The target is the sulfate transporter/antisigma-factor antagonist STAS from Marinomonas, possibly a single domain of it. The binder, an antibody Fv, was modelled against a site of helices and adjoining loops that mixes hydrophobic and polar side chains.

Target sequence: MINCVKRDGVATIEIQGAFDFSCHKGFTEAIEKLKAEEVVRVDLSQTTYLDSSALGMLILLRDHVKVVNGSVVLFSPDETVNNALKMANFDRLFKIER

Starting design: VH: EVQLVESGGGLVQPGGSLRLSCAASGFTFSDYAMHWVRQATGKGLEWVSGILIGGATFYPDSVKGRFTISRENAKNSLYLQMNSLRAGDTAVYYCARDRGYYFGMGWRFDVWGQGTTVTVSS VL: DIQMTQSPSTLSASVGDRVTITCRASQSIRNSLAWYQQKPGKAPKLLIYKASTLQSGVPSRFSGSGSGTEFTLTISSLQPDDFATYYCKQAFILITFGQGTKVEIK

This is the structural model for those sequences.
């Protein structure tokens, strides 16, 4: 389940449960609603797992935000999700906060 | 009519470099993720690199730091720059089209080229 | 790293036999599993994706099942054209192929 919340110039995309292809429509819609935020947070605190579809969606977000000189932060992945990000070397592509 | 054609293979000494190319035709190249998969003689398939529609690149540990995948969408071309080559890199190298983004990265490689052979030998 | 282990490594069967090949993942990959067929000197050919979805143009005697960590490819009635090596592939996180299963016609 995807939810997007904006506060104080920061957009937060919250992902509850599975971060897989089922999120594609909701995630794409969230990207299209961004308005040059300086920081976009992806809140992974309620995310149970992610897969290669999620990796692709995160890259799409980064490329979109980069056009407007923003940045993307991945927030609060648990050990399972963090290990998946590390397998894909996303710790080199994104700032990951606890 | 959909076609992938690899080229650039050959004989190279350990420590050397090669650049492989894959020419695509019959489809909108920019709509697909693309991959390189290799196979040593008598051995299984090994994925060695992928590049997404958005340009993000992925590598297994066995080639990370030595191989660089890239693409030129305007030329319908995929590349693999291979540096610091070792005997263990000797294989047939295939390029493969991924029905990628809508179905997830690497869900199905539906079109493959014929392969180009790389031999790393003293 | 997600490891994929196929069994058996080789099998011999007669035309008409039901053939089952298994593939085991080192961790759950949910349904992110595909099966490929490869004949000597040829590029691989996609048979099945999403564990159980048959690729267009593939004969209906091929089927796939499983989820999580254990998957099977079944050929309901082996034909002479089915002599080949079969590979499973996970694409849950990055990509890993199984070691392959060679099917020999008796």

Every structure and binding outcome here was computed rather than measured. Residues are numbered sequentially along each chain, not by an antibody convention.

## Round 1

Light-chain Ser32Tyr and Leu94Phe came together. Ser32 had no steady target contact, while Leu94 grazed target Ser52, Met87 and Ala88. With these edits, the binder appeared in the prediction to bind far less tightly.

Tyr32 hydrogen-bonded to target Asp51, and Phe94 packed against target Leu55 and Ala88, its backbone bonding to target Ser52. These contacts do not explain the loss, though the pose also shifted. The starting design remained the running best.

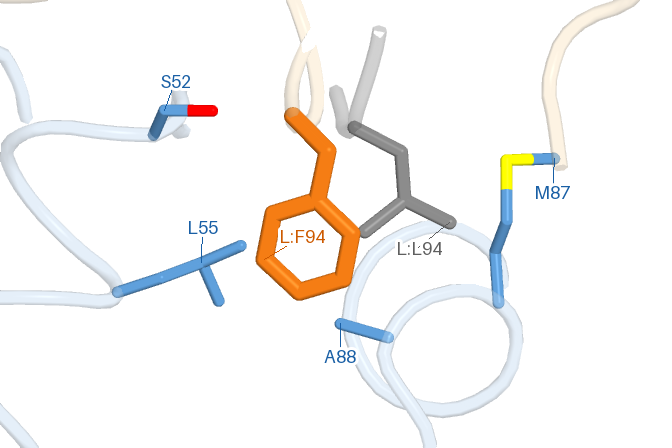
Light-chain Leu94Phe is shown with the old side chain gray, the new one orange, and target Ser52, Leu55, Met87 and Ala88 blue. Throughout, dashed lines are the polar contacts of just the one model drawn; some don't hold up in repeat predictions, and the text doesn't count them.

## Round 2

Light-chain Ser32Tyr and Leu94Phe returned, joined by Tyr102Asp in heavy-chain CDR-H3, where the tyrosine brushed target Phe21. This variant's predicted binding outperformed the running best, and all three edits were kept.

Asp102 packed against target Phe21. Tyr32 and Phe94 repeated their hydrogen bonds, although light-chain Arg30 lost its bond to target Tyr49. Only Tyr102Asp separated this variant from the previous one, so it made the difference, perhaps because a smaller residue let the Fv settle better.

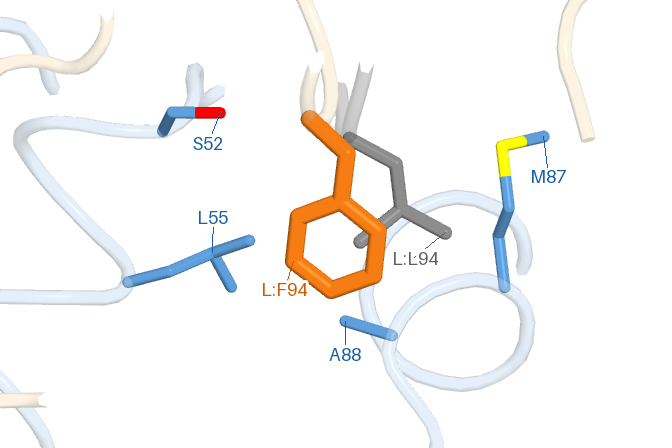
Light-chain Leu94Phe is shown with target Ser52, Leu55, Met87 and Ala88.

## Round 3

Heavy-chain Phe58Leu changed a CDR-H2 ring resting on target Leu55 and Gly56, and light-chain Tyr32His changed the partner of target Asp51. Given these edits, the variant was expected to fall short of the running best.

Leu58 only skimmed the target helix, and His32 packed on Asp51 without a hydrogen bond. Both shorter side chains probably lacked reach, despite new packing elsewhere.

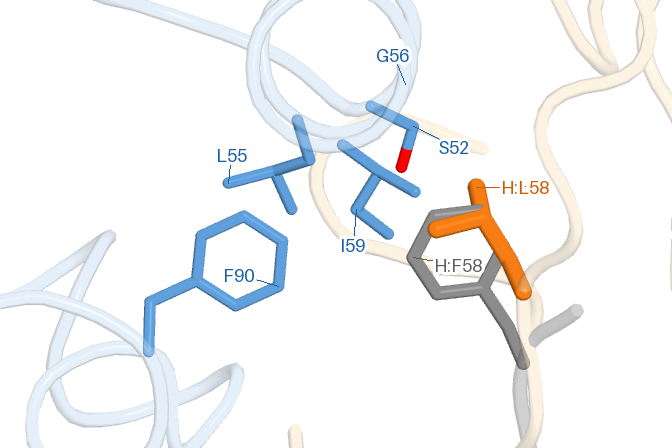
Heavy-chain Phe58Leu is shown with target Ser52, Leu55, Gly56, Ile59 and Phe90.

## Round 4

Heavy-chain Gly54Lys was paired with light-chain Ile93Val. Gly54 grazed target Leu60, while Ile93, in CDR-L3, packed against target Leu50, Asp51, Leu55 and Met87. Here the modelled binder appeared to bind much less tightly.

Lys54 reached Leu60, but Val93 retained only Met87, and light-chain Phe92 lost a backbone bond to target Ser52. Valine, one carbon shorter, may have underfilled this largely hydrophobic patch, though lysine could share the blame.

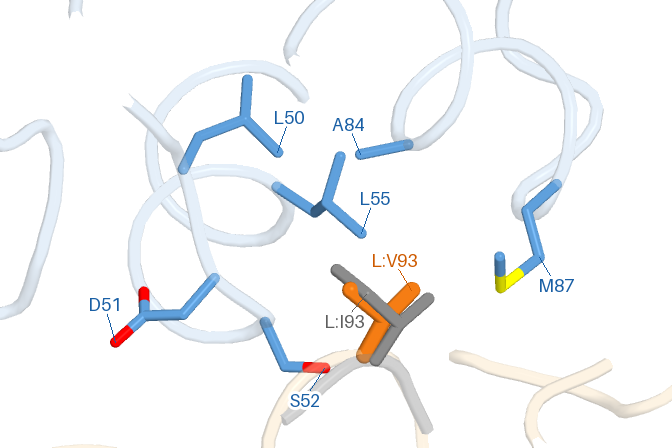
Light-chain Ile93Val is shown with target Leu50, Asp51, Ser52, Leu55, Ala84 and Met87.

## Round 5

The heavy chain received Leu52Ile and Met105Phe. Leu52 brushed target Gly56, and Met105 lay against target Ser52. The variant's computed binding outperformed the running best, so both edits were carried forward.

Ile52 packed on target Gly56 and Leu60. Phe105 stayed against Ser52 and added a backbone hydrogen bond to target Ser53. Glycine leaves a helix surface exposed, which may suit the branched isoleucine, and the stiffer phenylalanine may have steadied CDR-H3. Neither edit was tested alone.

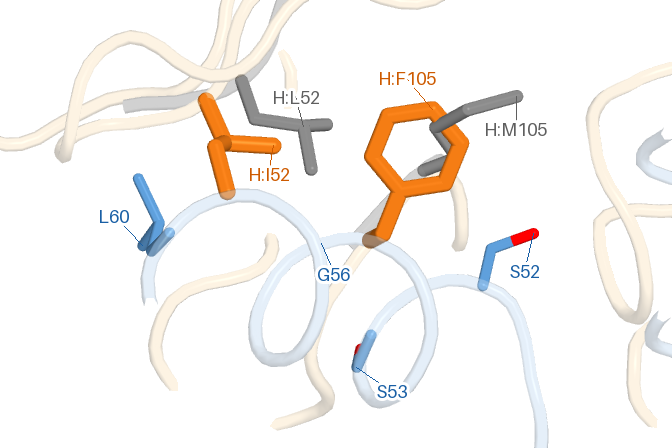
Heavy-chain Met105Phe and Leu52Ile are shown with target Ser52, Ser53, Gly56 and Leu60.

## Round 6

Heavy-chain Phe105Tyr and light-chain Tyr32Trp altered the rings contacting target Ser52 and Asp51, respectively. The variant was expected to fall far short of the running best.

It could not be placed reliably on the target, leaving no contacts to interpret. Both edits added bulk, so crowding is one possibility.

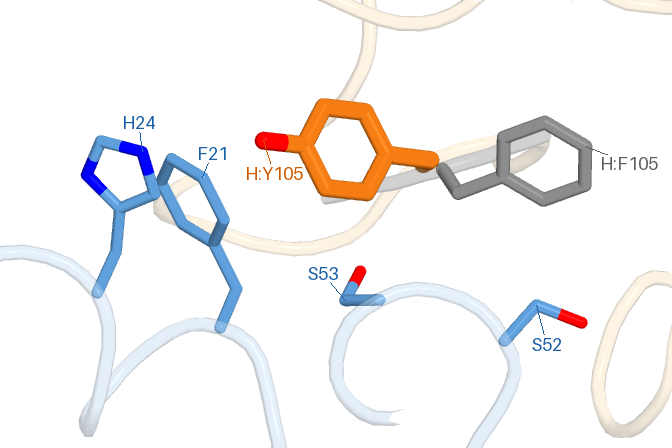
Heavy-chain Phe105Tyr, laid onto the earlier pose, is shown with target Phe21, His24, Ser52 and Ser53.

## Round 7

Heavy-chain Phe105His changed the residue engaging target Ser52 and Ser53, while light-chain Phe94Val changed one packing on target Leu55 and Ala88. With this pair, the binder was predicted to bind far less tightly.

His105 made no steady contact, and Val94 kept only its backbone bond to Ser52. Heavy-chain Ile52 also left target Leu60, and heavy-chain Asp61 lost a bond to target Asn89. Reduced hydrophobic coverage was a likely cause.

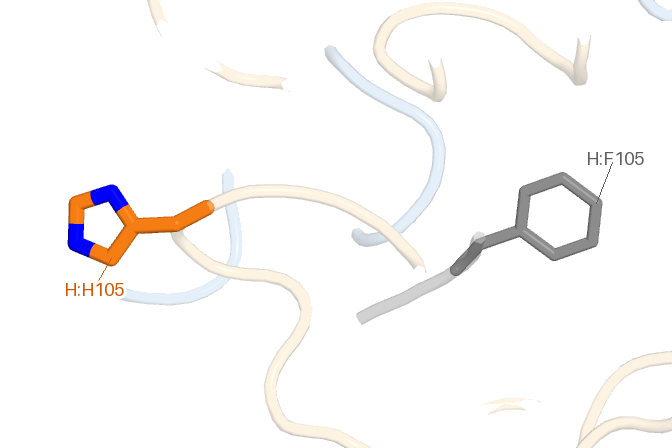
Heavy-chain Phe105His is shown with the old binder laid onto the new pose and no target residue near enough to draw.

## Round 8

Heavy-chain Phe58Ile accompanied light-chain Phe94Tyr. Phe58 covered target Leu55, Gly56 and Ile59, and Phe94 contacted target Ser52, Leu55 and Ala88. Predicted binding underperformed the running best by a wide margin.

Tyr94 gained a hydrogen bond to the backbone of Ala88, but Ile58 barely reached the helix, and neither packed on Leu55. One polar bond apparently could not repay the lost packing.

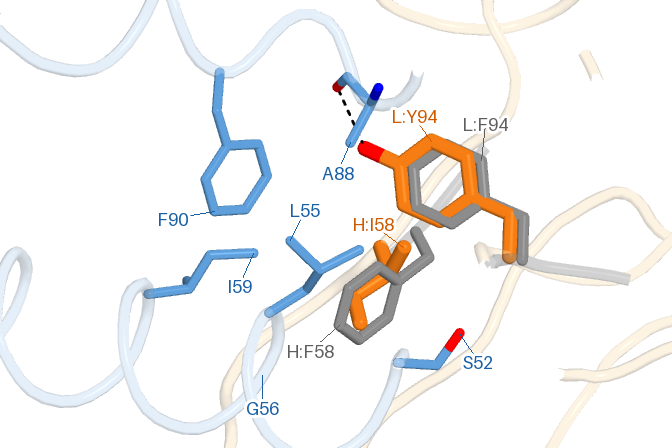
Light-chain Phe94Tyr and heavy-chain Phe58Ile are shown with target Ser52, Leu55, Gly56, Ile59, Ala88 and Phe90.

## Round 9

Heavy-chain Phe58Leu, on the target helix, was combined with light-chain Phe92Asn and Ile93Arg. Phe92 packed on target Tyr49 and Asp51 and made backbone bonds to target Ser52, while Ile93 filled the patch around target Met87. Given these edits, the variant was expected to trail the running best substantially.

No dependable pose emerged. Burying arginine's charge among hydrophobic residues was plausibly costly, but the three effects cannot be separated.

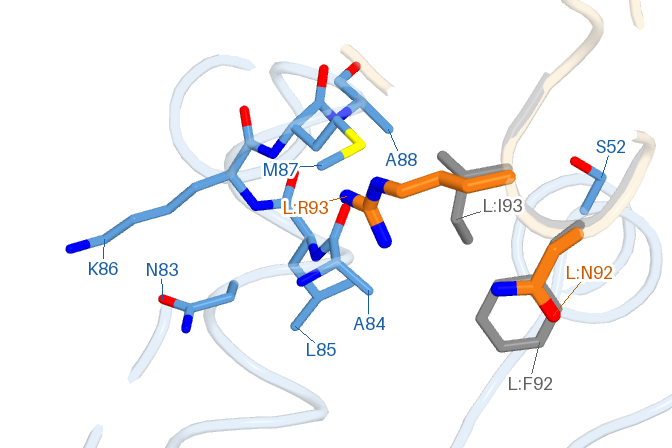
Light-chain Ile93Arg and Phe92Asn, laid onto the earlier pose, are shown with target Ser52 and Asn83 through Ala88.

## Round 10

Heavy-chain Asp102Gly and Gly104Ala changed two residues that by now only brushed target Phe21, with Gly104 also near target Ser53. With these edits, the modelled binder appeared to bind about as tightly, and the running best stood.

Gly102 lost contact and Ala104 grazed Ser53. Meanwhile, heavy-chain Phe103 engaged target His24 and Ser53, and heavy-chain Trp107 met Phe21, possibly compensating. Aspartate itself therefore seemed dispensable.

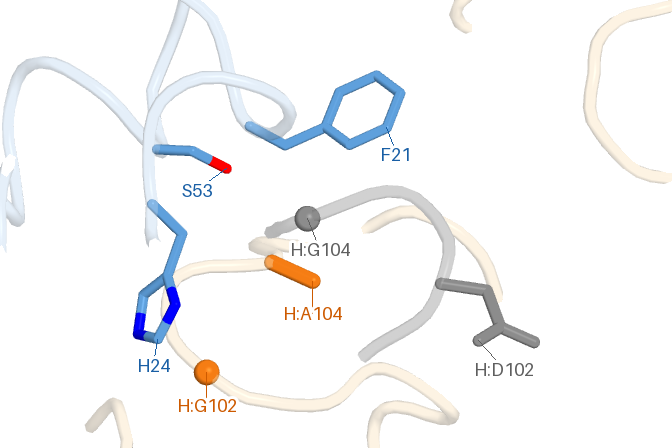
Heavy-chain Gly104Ala and Asp102Gly are shown with target Phe21, His24 and Ser53.

## Round 11

Heavy-chain Asp102Glu and Phe105Leu came with light-chain Phe92Val. Asp102 skimmed target Phe21, and the two phenylalanines both contacted target Ser52. The variant's computed binding greatly underperformed the running best.

Its placement was too uncertain to read contacts. Removing two rings around Ser52 may have loosened the fit, and valine's branching near the backbone could have disturbed CDR-L3.

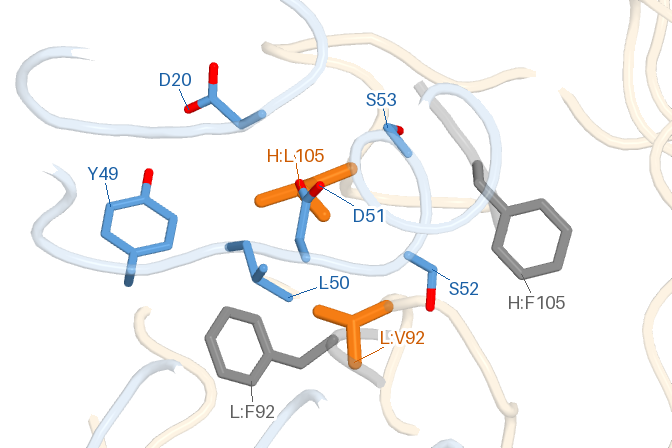
Light-chain Phe92Val and heavy-chain Phe105Leu, laid onto the earlier pose, are shown with target Asp20 and Tyr49 through Ser53.

## Round 12

The heavy chain received Thr57Leu, Phe58Asn and Gly100Ile. Thr57 grazed target Ile59, Phe58 packed on the same helix, and Gly100 brushed target Phe21. This variant was expected to fall well short of the running best.

No trustworthy complex was found. Small, polar asparagine probably covered the hydrophobic helix poorly, although the other edits may have contributed.

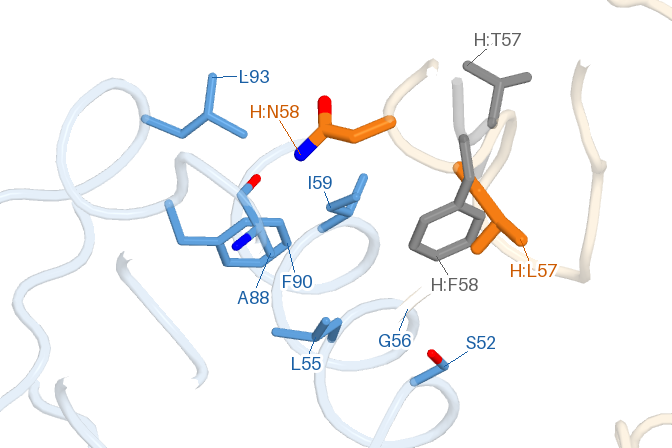
Heavy-chain Phe58Asn and Thr57Leu, laid onto the earlier pose, are shown with target residues including Leu55, Gly56, Ile59 and Phe90.

## Round 13

Heavy-chain Gly54Glu and Asp102Pro changed light contacts with target Leu60 and Phe21, while light-chain Tyr32Val changed the residue bonded to target Asp51. With all three, the binder was predicted to bind much less tightly.

Glu54 still only grazed Leu60, and neither Pro102 nor Val32 held a steady contact. Losing tyrosine's packing and hydrogen bond was the most visible cost, though proline may also have distorted its loop.

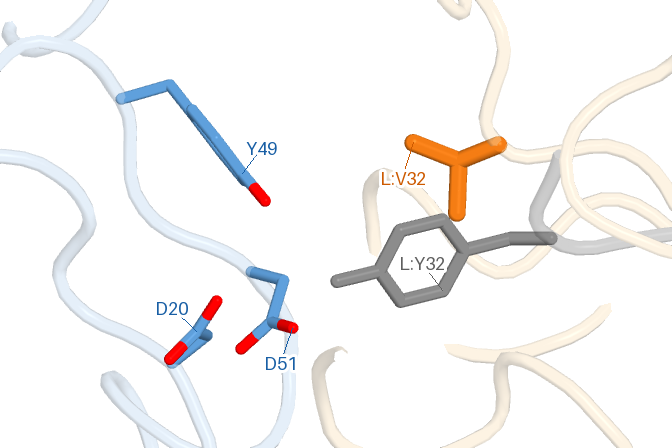
Light-chain Tyr32Val is shown with target Asp20, Tyr49 and Asp51.

## Round 14

Heavy-chain Gly100Val, at the fringe of target Phe21, accompanied light-chain Tyr32Phe, beside target Asp51. Modelled binding underperformed the running best by a large margin.

Val100 still merely brushed Phe21. Phe32 packed on Asp51 but, lacking a hydroxyl, could not hydrogen-bond to it. This suggests the hydroxyl mattered, although replacing a flexible glycine could also have strained CDR-H3.

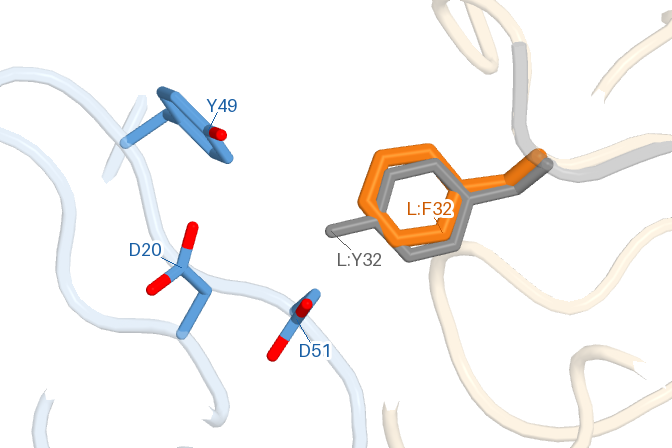
Light-chain Tyr32Phe is shown with target Asp20, Tyr49 and Asp51.

## Round 15

The heavy chain received Gly55Ala, Tyr101Ile and Phe105Val. The first two positions grazed target Leu60 and Phe21, while Phe105 engaged target Ser52 and Ser53. Given these edits, the variant was expected to fall short of the running best.

Ala55 and Ile101 remained peripheral. Val105 preserved the backbone bond to Ser53 but no longer packed on Ser52, probably because it was too short.

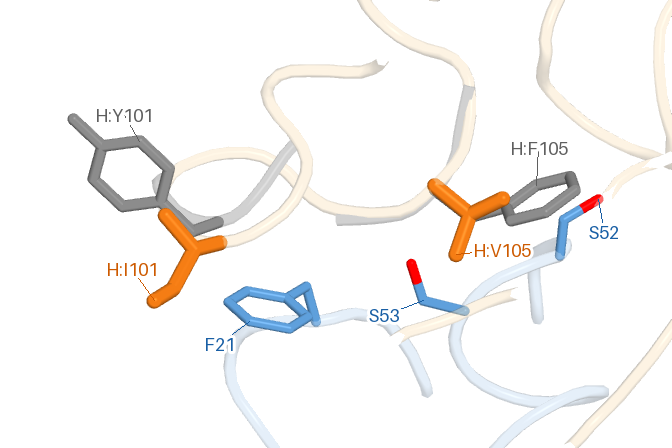
Heavy-chain Phe105Val and Tyr101Ile are shown with target Phe21, Ser52 and Ser53.

## Round 16

Heavy-chain Thr57Ile was paired with light-chain Phe92Leu. Thr57 skimmed target Ile59, and Phe92 contacted target Tyr49, Asp51 and Ser52. With these edits, the modelled binder appeared to bind more tightly, and both were kept.

Ile57 made no steady contact. Leu92 gave up Tyr49 but retained the Asp51 packing and both backbone bonds to Ser52. Heavy-chain Ala56 gained packing on target Gly56, while heavy-chain Ile52 left target Leu60. The contacts do not clearly explain the gain, but position 92 apparently needed no ring.

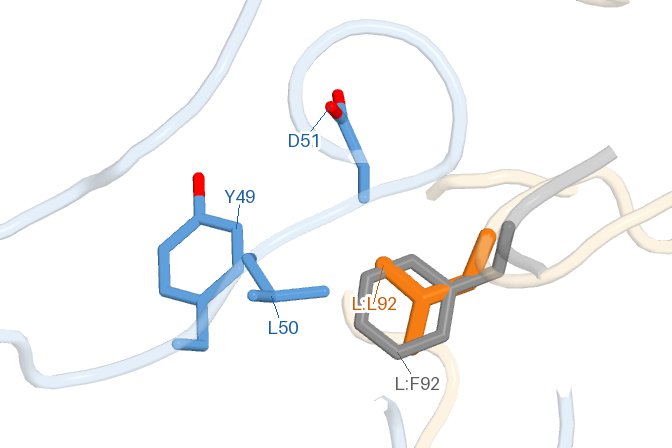
Light-chain Phe92Leu is shown with target Tyr49, Leu50 and Asp51.

## The resulting design

Round 16 gave the overall best design, with a confidently modelled interface and predicted binding far better than the start. It carried heavy-chain Leu52Ile, Thr57Ile, Tyr102Asp and Met105Phe, and light-chain Ser32Tyr, Phe92Leu and Leu94Phe.

Final design: VH: EVQLVESGGGLVQPGGSLRLSCAASGFTFSDYAMHWVRQATGKGLEWVSGIIIGGAIFYPDSVKGRFTISRENAKNSLYLQMNSLRAGDTAVYYCARDRGYDFGFGWRFDVWGQGTTVTVSS VL: DIQMTQSPSTLSASVGDRVTITCRASQSIRNYLAWYQQKPGKAPKLLIYKASTLQSGVPSRFSGSGSGTEFTLTISSLQPDDFATYYCKQALIFITFGQGTKVEIK

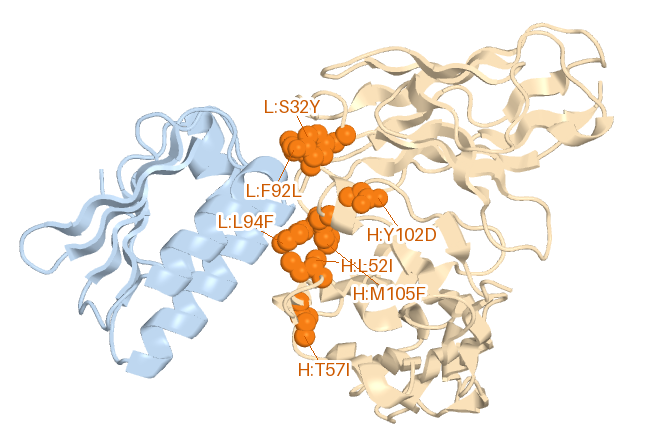
The final complex shows the target in pale blue, the binder in pale orange and side chains differing from the start as orange spheres.

## What this target wants

Because edits came in groups, preferences at single positions are inferences. Around target Asp51 and Ser52, the predictions favor precise hydrogen bonding: a tyrosine hydroxyl at light-chain 32 and backbone bonds from light-chain 92 and 94, with leucine a suitable side chain at 92.

Elsewhere they favor hydrophobic coverage. Light-chain Ile93 and Phe94 cover target Leu55, Ala84, Met87 and Ala88. Heavy-chain Ile52, Ala56 and Phe58 cover target Leu55, Gly56 and Ile59, while heavy-chain Phe105 packs on target Ser52 and bonds through its backbone to Ser53. At heavy-chain 102, a small residue seems preferable to tyrosine.

The predictions argue against shrinking or adding polarity to heavy-chain 58 and 105 or light-chain 93 and 94, replacing light-chain Tyr32, or placing charge against the hydrophobic patch around target Met87.